# A nanobody against transcription-repair coupling factor

The target is transcription-repair coupling factor, possibly a single domain of it: MSYTYLTAQQLAEKIQYDARTIRNQMKDSIFIEGVHYIRPFGGRKILFVWERIETEMLKFTGLSMDALQ

The starting binder is a nanobody, numbered sequentially rather than by an antibody scheme: QVQLVESGGGSVQAGGSLRLSCAASGSLSDFKALAWFRQAPGKGREGVAVIFGKPYYRDAVKGRFTISQDNAKNTLYLQMNSLKPEDTAMYYCAAIKELNFLSGRRGTGAYDYWGQGTQVTVSS

Predicted starting complex, target first:
């Protein structure tokens, strides 16, 4: 299985959320580095792992883990 | 302020089909997520299908149920085929108006609006 890597702006468009909130608040409180996002160059650049975030969104929306495809 | 009203429930024999409708008093395109939940007697309310960017399904209904929306009619649908006795439940439509991942509300608690439910009964 390959992962889909998204910028904060691309993720914001997919989940209809605010990119600034994703960058500044969700990454440090809800998302885990190395699970939901990575720093591919070790610096400030962040890429989000869509499939891991999609799983979190399914939990958020009320589907069980058994609802994974 | 938004009202959701389900219809289309009823009694059907196993193997049958039903189509549930959820009419909204406002525009469905304004919601961030649209879902069907169900609750069997003595059980908790569980998610069945959700539209969140794309449709997602609970494993138990995948391949048998289809969630869809008609924005022109402001109506959410659940097409239920190959019904089984274990699908017997009160079915609710629900919607999320504003996503707030930081509030701590999840599952049913994430939904801002709920219908009053429609009963589906599947007999052997």
């Amino acid at each position: 299985m390959s992962y889909t890597y998204l910028t904060a702006q691309q993720l914001a468009e997919k989940i209809q959320y605010d990119a600034r909130t994703i960058r500044n608040q969700m990454k440090d409180s809800i998302f885990i580095e190395g699970v939901h996002y990575i720093r591919p160059f070790g610096g400030r650049k962040i890429l989000f792992v869509w499939e891991r975030i999609e799983t979190e969104m399914l939990k958020f929306t009320g589907l069980s883990m058994d609802a994974l495809q | 302020q938004v009202q959701l009203v389900e219809s289309g429930g009823g009694s059907v024999q196993a193997g049958g089909s039903l189509r549930l409708s959820c009419a909204a008093s406002g525009s469905l395109s304004d919601f961030k997520a649209l879902a069907w939940f169900r609750q069997a007697p003595g059980k908790g309310r569980e998610g069945v299908a959700v539209i969140f960017g794309k449709p997602y399904y609970r494993d138990a209904v995948k391949g048998r149920f289809t969630i869809s929306q008609d924005n022109a009619k402001n109506t959410l649908y659940l097409q239920m085929n190959s019904l089984k006795p274990e699908d017997t439940a009160m079915y609710y439509c629900a919607a999320i108006k504003e996503l707030n991942f930081l509030s701590g509300r999840r599952g049913t608690g994430a939904y801002d609006y709920w219908g009053q439910g429609t009963q589906v009964t599947v007999s052997s």

Every structure and outcome here comes from a model's predictions, and nothing was measured in a laboratory.

## Trial 1: p.Leu99Gln

The mutation p.Leu99Gln, in the binder's CDR3 loop, makes it less likely to bind, by the model. Leu99 rests against two aromatic target residues, Tyr17 and Phe60. With glutamine, no reliable arrangement of the complex emerges. A polar amide is probably a poor substitute for hydrocarbon between these rings, and leucine stays.

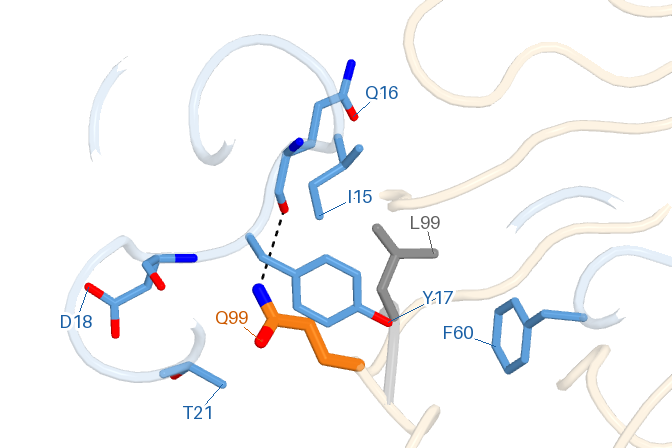
Position 99 in p.Leu99Gln near target Tyr17 and Phe60, with the old side chain gray, the new one orange and target residues blue. Dashes in these pictures mark polar contacts in a single prediction; a bond that most other predictions lack is treated as absent in the text.

## Trial 2: p.Asn100Met + p.Phe101Trp

With p.Asn100Met + p.Phe101Trp in CDR3, the predicted likelihood of binding hardly moves. Position 100 only grazes the target either way. Phe101 lies against a hydrophobic patch made of target Ile15, Tyr17, Met26, Met57 and Phe60; tryptophan keeps these contacts and adds Ile30. Elsewhere the binder's Tyr56 loses its hydrogen bond to target Glu54, while its Gly107 gains a backbone bond to target Lys59. Neither mutation is kept.

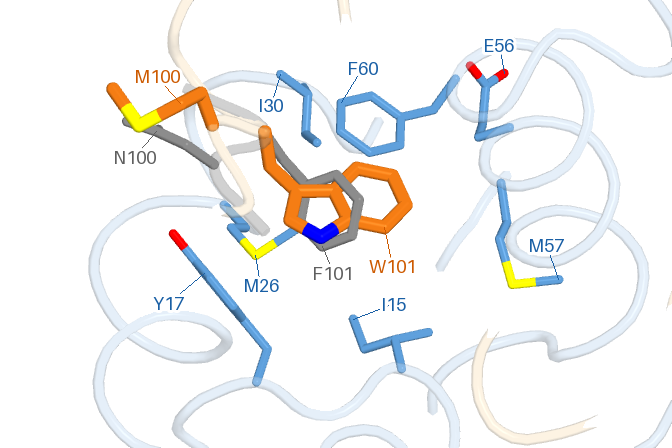
The p.Asn100Met + p.Phe101Trp sites with target Ile15, Tyr17, Met26, Ile30, Met57 and Phe60.

## Trial 3: p.Arg106Glu

Reversing a CDR3 charge with p.Arg106Glu leaves the binder about as likely to bind, by the model. Both side chains lean on target Phe60, which suggests that this contact is indifferent to charge. The binder's Asp59 also ceases to crowd the like charge of target Asp66, without evident benefit. Arginine remains.

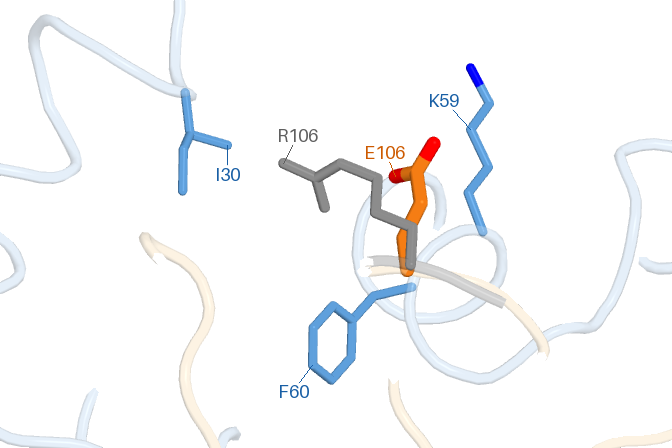
The p.Arg106Glu site beside target Ile30, Lys59 and Phe60.

## Trial 4: p.Leu99Phe + p.Phe101Tyr

The model rates the CDR3 pair p.Leu99Phe + p.Phe101Tyr no more or less likely to bind. Phe99 adds target Ile15 and Gln16 to leucine's contacts. Tyr101 preserves the phenylalanine's packing and forms a hydrogen bond to the backbone of target Ile15. The patch seems to accept both rings, but the extra contacts bring no net gain and the pair is set aside.

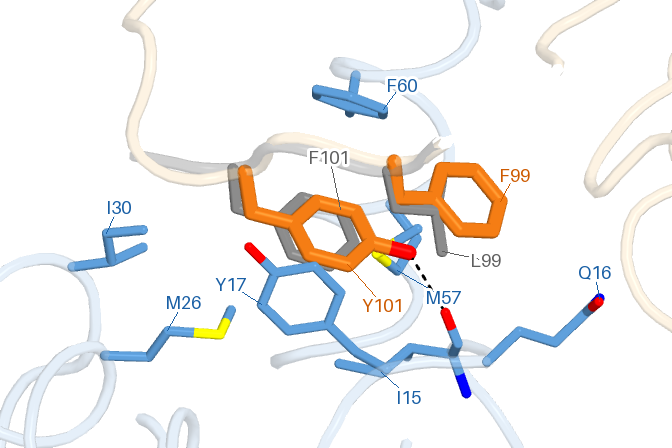
The p.Leu99Phe + p.Phe101Tyr sites among target Ile15, Gln16, Tyr17, Met57 and Phe60.

## Trial 5: p.Phe101Ile + p.Tyr111Leu

After p.Phe101Ile + p.Tyr111Leu, both in CDR3, the model finds binding far less likely. Phe101 had covered the hydrophobic patch, and Tyr111 had both pressed on target Thr61 and hydrogen-bonded to its backbone. The mutant cannot be placed on the target with confidence. Losing two broad rings and a hydroxyl is a plausible cause, though the blame cannot be divided. Both aromatics stay.

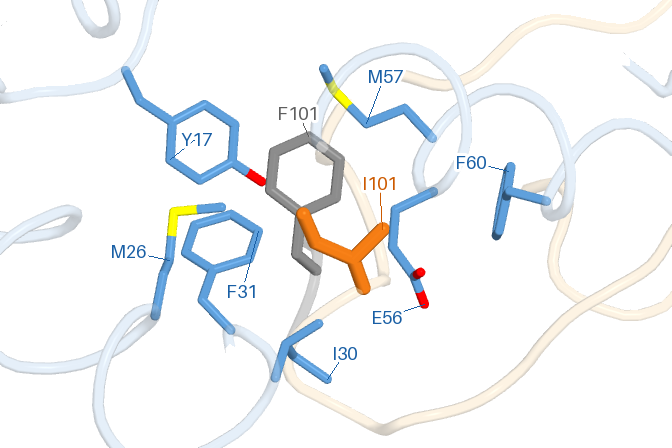
The p.Phe101Ile site with target Tyr17, Met26, Ile30, Met57 and Phe60.

## Trial 6: p.Leu99Trp + p.Arg106Tyr

The CDR3 combination p.Leu99Trp + p.Arg106Tyr is more likely to bind, by the model, and becomes the best design so far. Trp99 retains target Tyr17 and Phe60, reaches Met57 and Thr61, and hydrogen-bonds to the Ile15 backbone. Tyr106 meets target Phe60 as arginine did, and the binder's Asp59 moves off target Asp66.

An indole offers a wide nonpolar face together with an NH donor, a good match for a hydrophobic site edged by exposed backbone. That makes Trp99 the likelier contributor, although it is not tested alone.

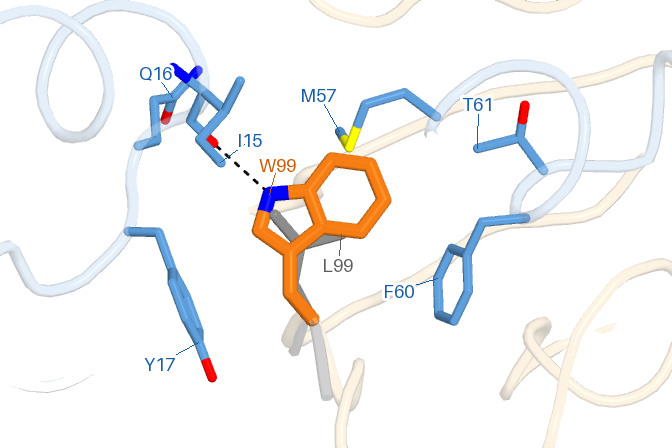
The p.Leu99Trp site with target Ile15, Tyr17, Met57, Phe60 and Thr61.

## Trial 7: p.Tyr56Trp

In CDR2, p.Tyr56Trp lowers the modelled likelihood of binding. Tyr56 lies against target Glu54 and Leu58 and hydrogen-bonds to the glutamate. Tryptophan keeps the packing but not the bond, and the binder's Lys32 slips off target Gln16. The same bond vanished in trial 2 without a net penalty, so the bulkier ring may be part of the problem. Tyrosine is retained.

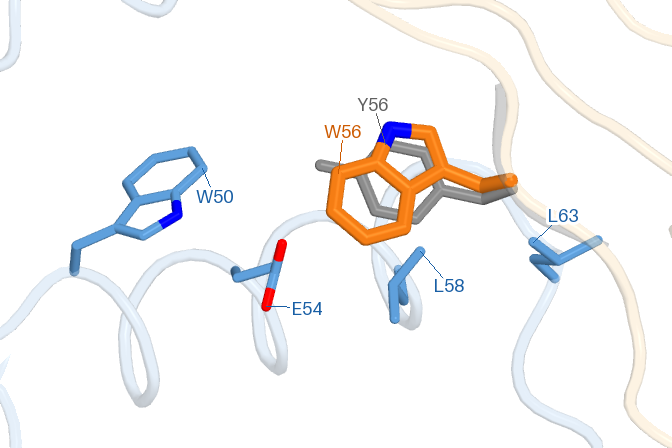
The p.Tyr56Trp site near target Trp50, Glu54, Leu58 and Leu63.

## Trial 8: p.Phe101Trp

Made alone on the best design so far, p.Phe101Trp leaves the binder less likely to bind, by the model. The new CDR3 ring gains target Ile30 but gives up Ile15 and Met26, and the binder's Asp59 again approaches target Asp66. In trial 2 tryptophan kept the whole patch, so its fit appears to depend on its surroundings, which now include Trp99. Phe101 stays.

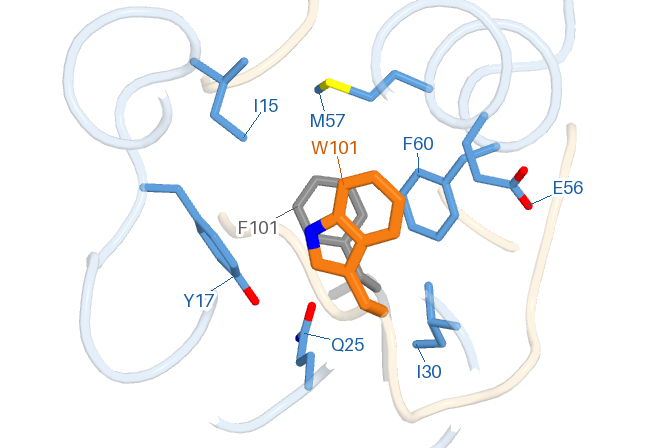
The p.Phe101Trp site with target Ile15, Tyr17, Ile30, Met57 and Phe60.

## Trial 9: p.Tyr57Leu + p.Tyr106Gly

Binding is predicted to be about equally likely with p.Tyr57Leu + p.Tyr106Gly, in CDR2 and CDR3 respectively. Position 57 only brushes target Leu63 before and after. Glycine gives up most of position 106's contact with target Phe60, suggesting that this side chain contributes little at this stage. The pair is not adopted.

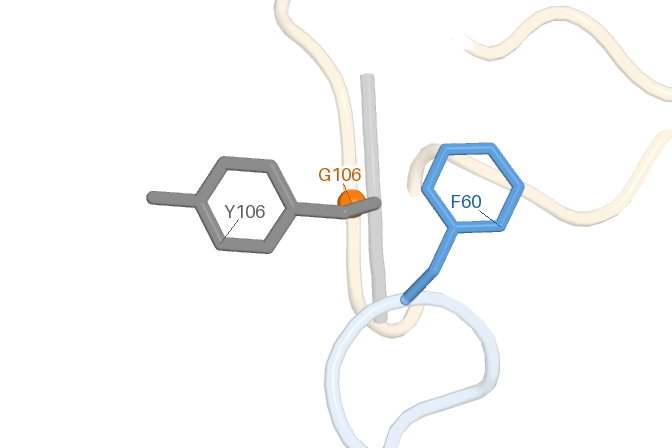
The p.Tyr106Gly site beside target Phe60.

## Trial 10: p.Tyr57Trp + p.Asp59Thr

The CDR2 mutations p.Tyr57Trp + p.Asp59Thr make no clear difference to the predicted chance of binding. Trp57 skims target Leu63, Ala67 and Leu68. Thr59 hydrogen-bonds to the backbone of target Asp66, where aspartate had no lasting contact. Bonds near a chain's end may be too exposed and mobile to count for much, and neither mutation goes forward.

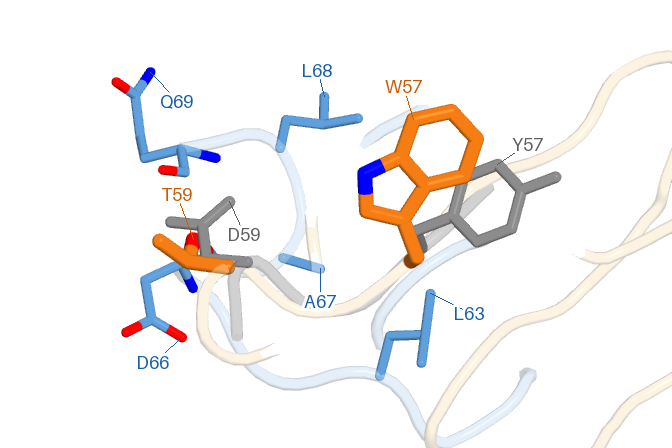
The p.Tyr57Trp + p.Asp59Thr sites near target Leu63, Asp66, Ala67 and Leu68.

## Trial 11: p.Lys54Arg + p.Tyr56Asn

By the model, p.Lys54Arg + p.Tyr56Asn in CDR2 is less likely to bind. Arg54 forms a salt bridge with target Glu54, which lysine scarcely reached. Asn56 still meets target Leu58 but loses tyrosine's packing and hydrogen bond with Glu54. The salt bridge may fail to repay the loss of a large, mostly nonpolar side chain, though the effects are not separated. Both mutations are dropped.

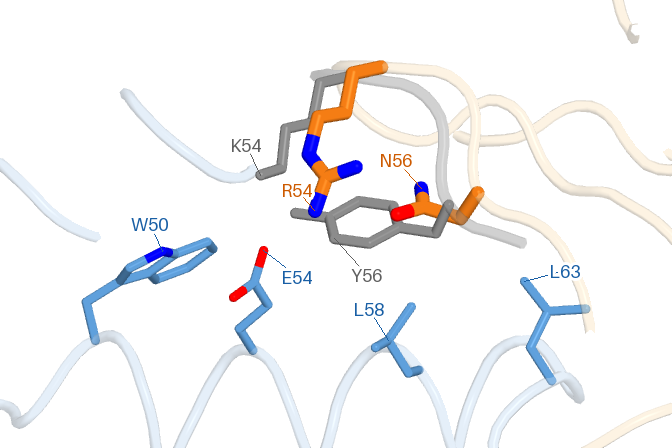
The p.Lys54Arg + p.Tyr56Asn sites with target Trp50, Glu54, Leu58 and Leu63.

## Trial 12: p.Tyr106Val

The model gives p.Tyr106Val much the same chance of binding as the best design so far. Valine takes over the CDR3 contact with target Phe60. Together with the glutamate and glycine variants, this marks position 106 as tolerant and strengthens the inference that Trp99 drove the gain in trial 6. Tyr106 stays.

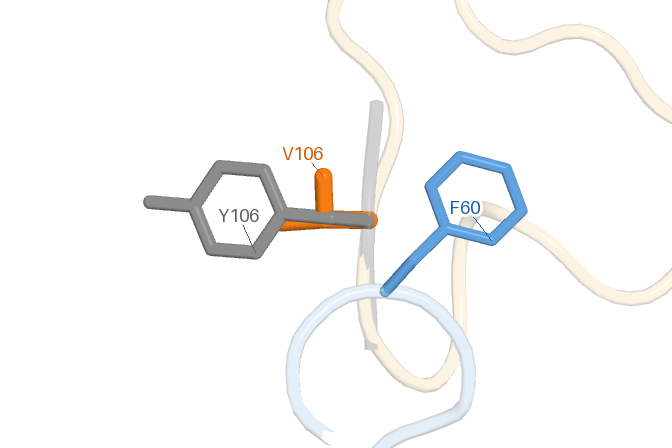
The p.Tyr106Val site beside target Phe60.

## Trial 13: p.Lys32Ser + p.Leu102Lys

Combining p.Lys32Ser + p.Leu102Lys, in CDR1 and CDR3, makes the binder more likely to bind, by the model, and both are carried forward. Ser32 only grazes target Gln16, on which lysine had rested. Leu102 had contacted just target Gln25; Lys102 keeps that, adds Ser29, and hydrogen-bonds to the backbone of Asn24 and Lys27. A lysine amine suits the free carbonyls where a helix gives way to a loop.

The binder's Phe101 also shifts, trading target Met26 for Phe31 and forming a backbone-to-backbone bond with Ile30, which the binder's Tyr106 now touches. This points to a better seated CDR3, but neither mutation is isolated.

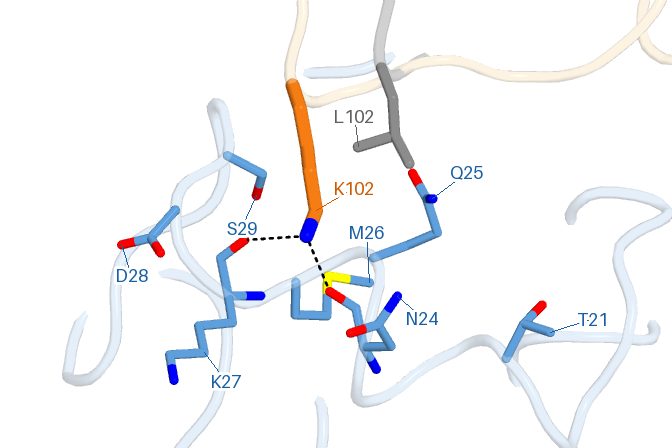
The p.Leu102Lys site with target Asn24, Gln25, Lys27 and Ser29.

## Trial 14: p.Gly104Arg

With p.Gly104Arg in CDR3, the predicted likelihood of binding rises, giving a new best design so far. Glycine hardly reached target Ile30. Arginine lies along Ser29 and Ile30 and hydrogen-bonds to the Ser29 backbone. As a single mutation it earns the credit, probably because a long side chain ending in hydrogen-bond donors can both cover this target loop and fasten to it.

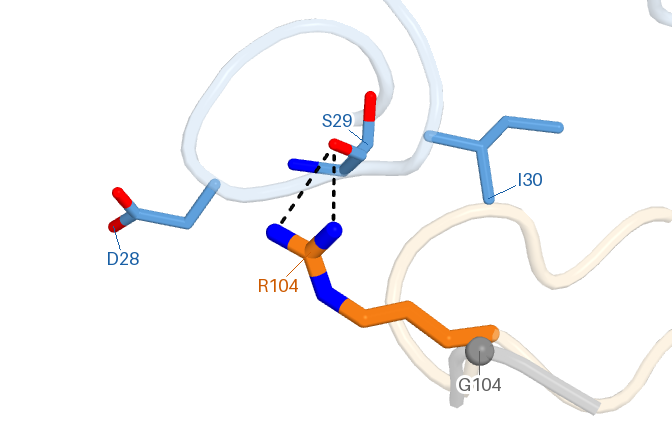
The p.Gly104Arg site with target Asp28, Ser29 and Ile30.

## Trial 15: p.Arg58Asn + p.Phe101Ile

The pair p.Arg58Asn + p.Phe101Ile, in CDR2 and CDR3, is far less likely to bind, by the model, and is discarded. Position 58 makes only glancing contacts either way. Ile101 stays by target Ile30 and Phe31 but lets go of Ile15, Met57 and Phe60. The binder's Lys102 loses its bond to target Asn24, and its Arg104 no longer lies along the target loop. Isoleucine seems too short to span the patch as a ring does.

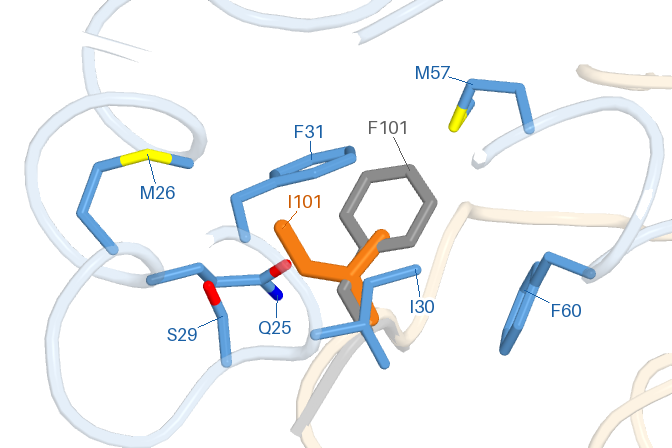
The p.Phe101Ile site with target Gln25, Ile30, Phe31, Met57 and Phe60.

## Trial 16: p.Arg58Ser

On its own, p.Arg58Ser in CDR2 leaves the modelled chance of binding essentially unchanged. Arginine skims target Gly62 through Met65, and serine only Leu63. The arginine thus looks dispensable, which casts suspicion on Ile101 in trial 15, although serine is not asparagine. Arg58 remains.

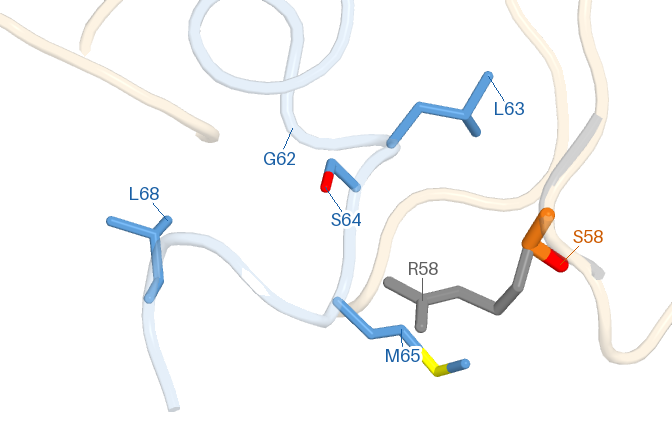
The p.Arg58Ser site near target Gly62, Leu63, Ser64 and Met65.

## Trial 17: p.Ser32Pro + p.Tyr56Ile

The model sees p.Ser32Pro + p.Tyr56Ile, in CDR1 and CDR2, as about equally likely to bind. Pro32 settles against target Gln16. Ile56 abandons target Glu54 but holds Leu58 and adds Leu63, while the binder's framework Gly47 loses its backbone bond to target Gly62. The Glu54 hydrogen bond is apparently not essential; nonpolar packing or the proline may compensate. Neither mutation is kept.

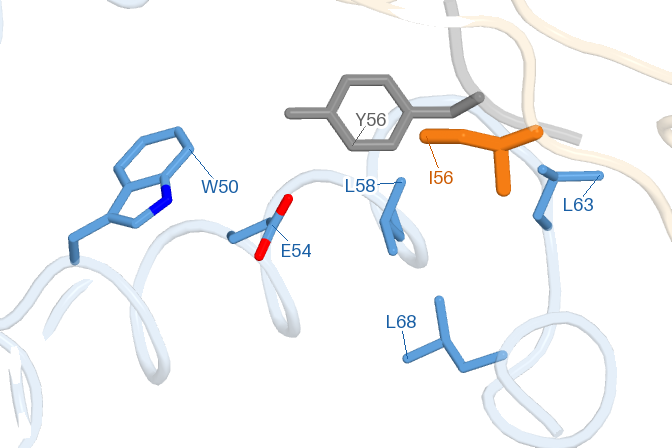
The p.Tyr56Ile site with target Glu54, Leu58 and Leu63.

## Trial 18: p.Phe101Trp

In the present CDR3, p.Phe101Trp is neither more nor less likely to bind, by the model. Tryptophan keeps phenylalanine's packing partners and extends to target Ile22, Gln25 and Met26. However, the binder's Trp99 loses its hydrogen bonds with target Ile15 and Tyr17, so gains and losses may cancel. The contrast with trial 8 shows how a mutation's effect depends on the rest of the design. Phe101 is retained.

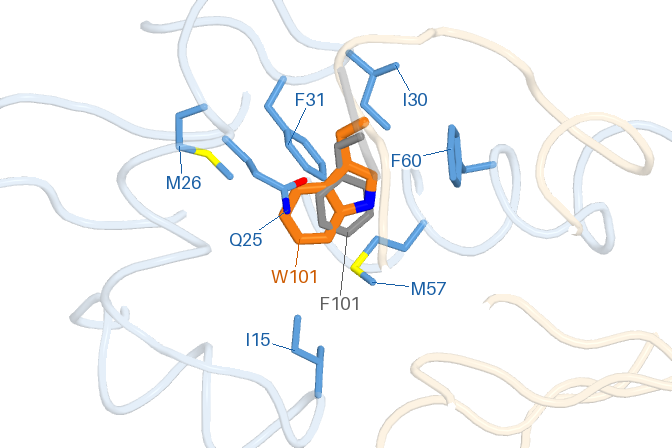
The p.Phe101Trp site with target Ile15, Met26, Ile30, Phe31, Met57 and Phe60.

## Trial 19: p.Phe101His + p.Ala110Ile

Binding becomes far less likely, by the model, with p.Phe101His + p.Ala110Ile in CDR3. Both original residues touch target Phe60, and the mutant yields no dependable complex. Histidine may be too polar for the patch, or isoleucine too bulky for alanine's place; this trial cannot say which. Both are rejected.

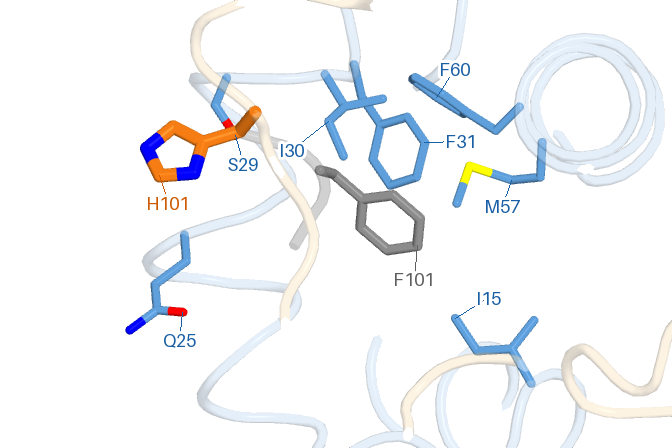
The p.Phe101His site with target Ile15, Ile30, Phe31, Met57 and Phe60.

## The resulting design

The best design overall comes from trial 14 and carries p.Lys32Ser + p.Leu99Trp + p.Leu102Lys + p.Gly104Arg + p.Arg106Tyr. By the model, it is far more likely to bind than the starting nanobody, and its interface is predicted with confidence.

Its sequence is: QVQLVESGGGSVQAGGSLRLSCAASGSLSDFSALAWFRQAPGKGREGVAVIFGKPYYRDAVKGRFTISQDNAKNTLYLQMNSLKPEDTAMYYCAAIKEWNFKSRRYGTGAYDYWGQGTQVTVSS

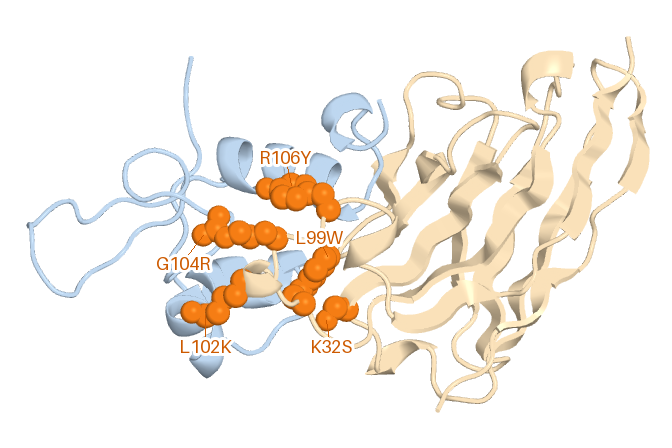
The whole final complex, with the target pale blue, the binder pale orange and side chains that differ from the start as orange spheres.

## What this target wants from a binder

The predictions favor large aromatics over the target's hydrophobic patch of Ile15, Tyr17, Ile30, Phe31, Met57 and Phe60: tryptophan at binder position 99 and phenylalanine at 101. Beside that patch, they favor long hydrogen-bond donors, Lys102 and Arg104, reaching the target backbone between Asn24 and Ser29.

The binder's Gly47, Gly107 and Tyr111 hydrogen-bond to the target backbone from Phe60 to Gly62, with Ala110 close against Phe60, and these are best preserved. Binder position 56 suits tyrosine against target Leu58, with isoleucine tolerated alongside Pro32. Binder positions 57, 58, 59 and 106 appear permissive.

The predictions argue against glutamine at binder position 99, tryptophan or asparagine at 56, and isoleucine or histidine at 101, though the last three substitutions appear only in pairs. Enlarging Phe101 brings no predicted gain, and an extra contact at the rim is no guarantee of one.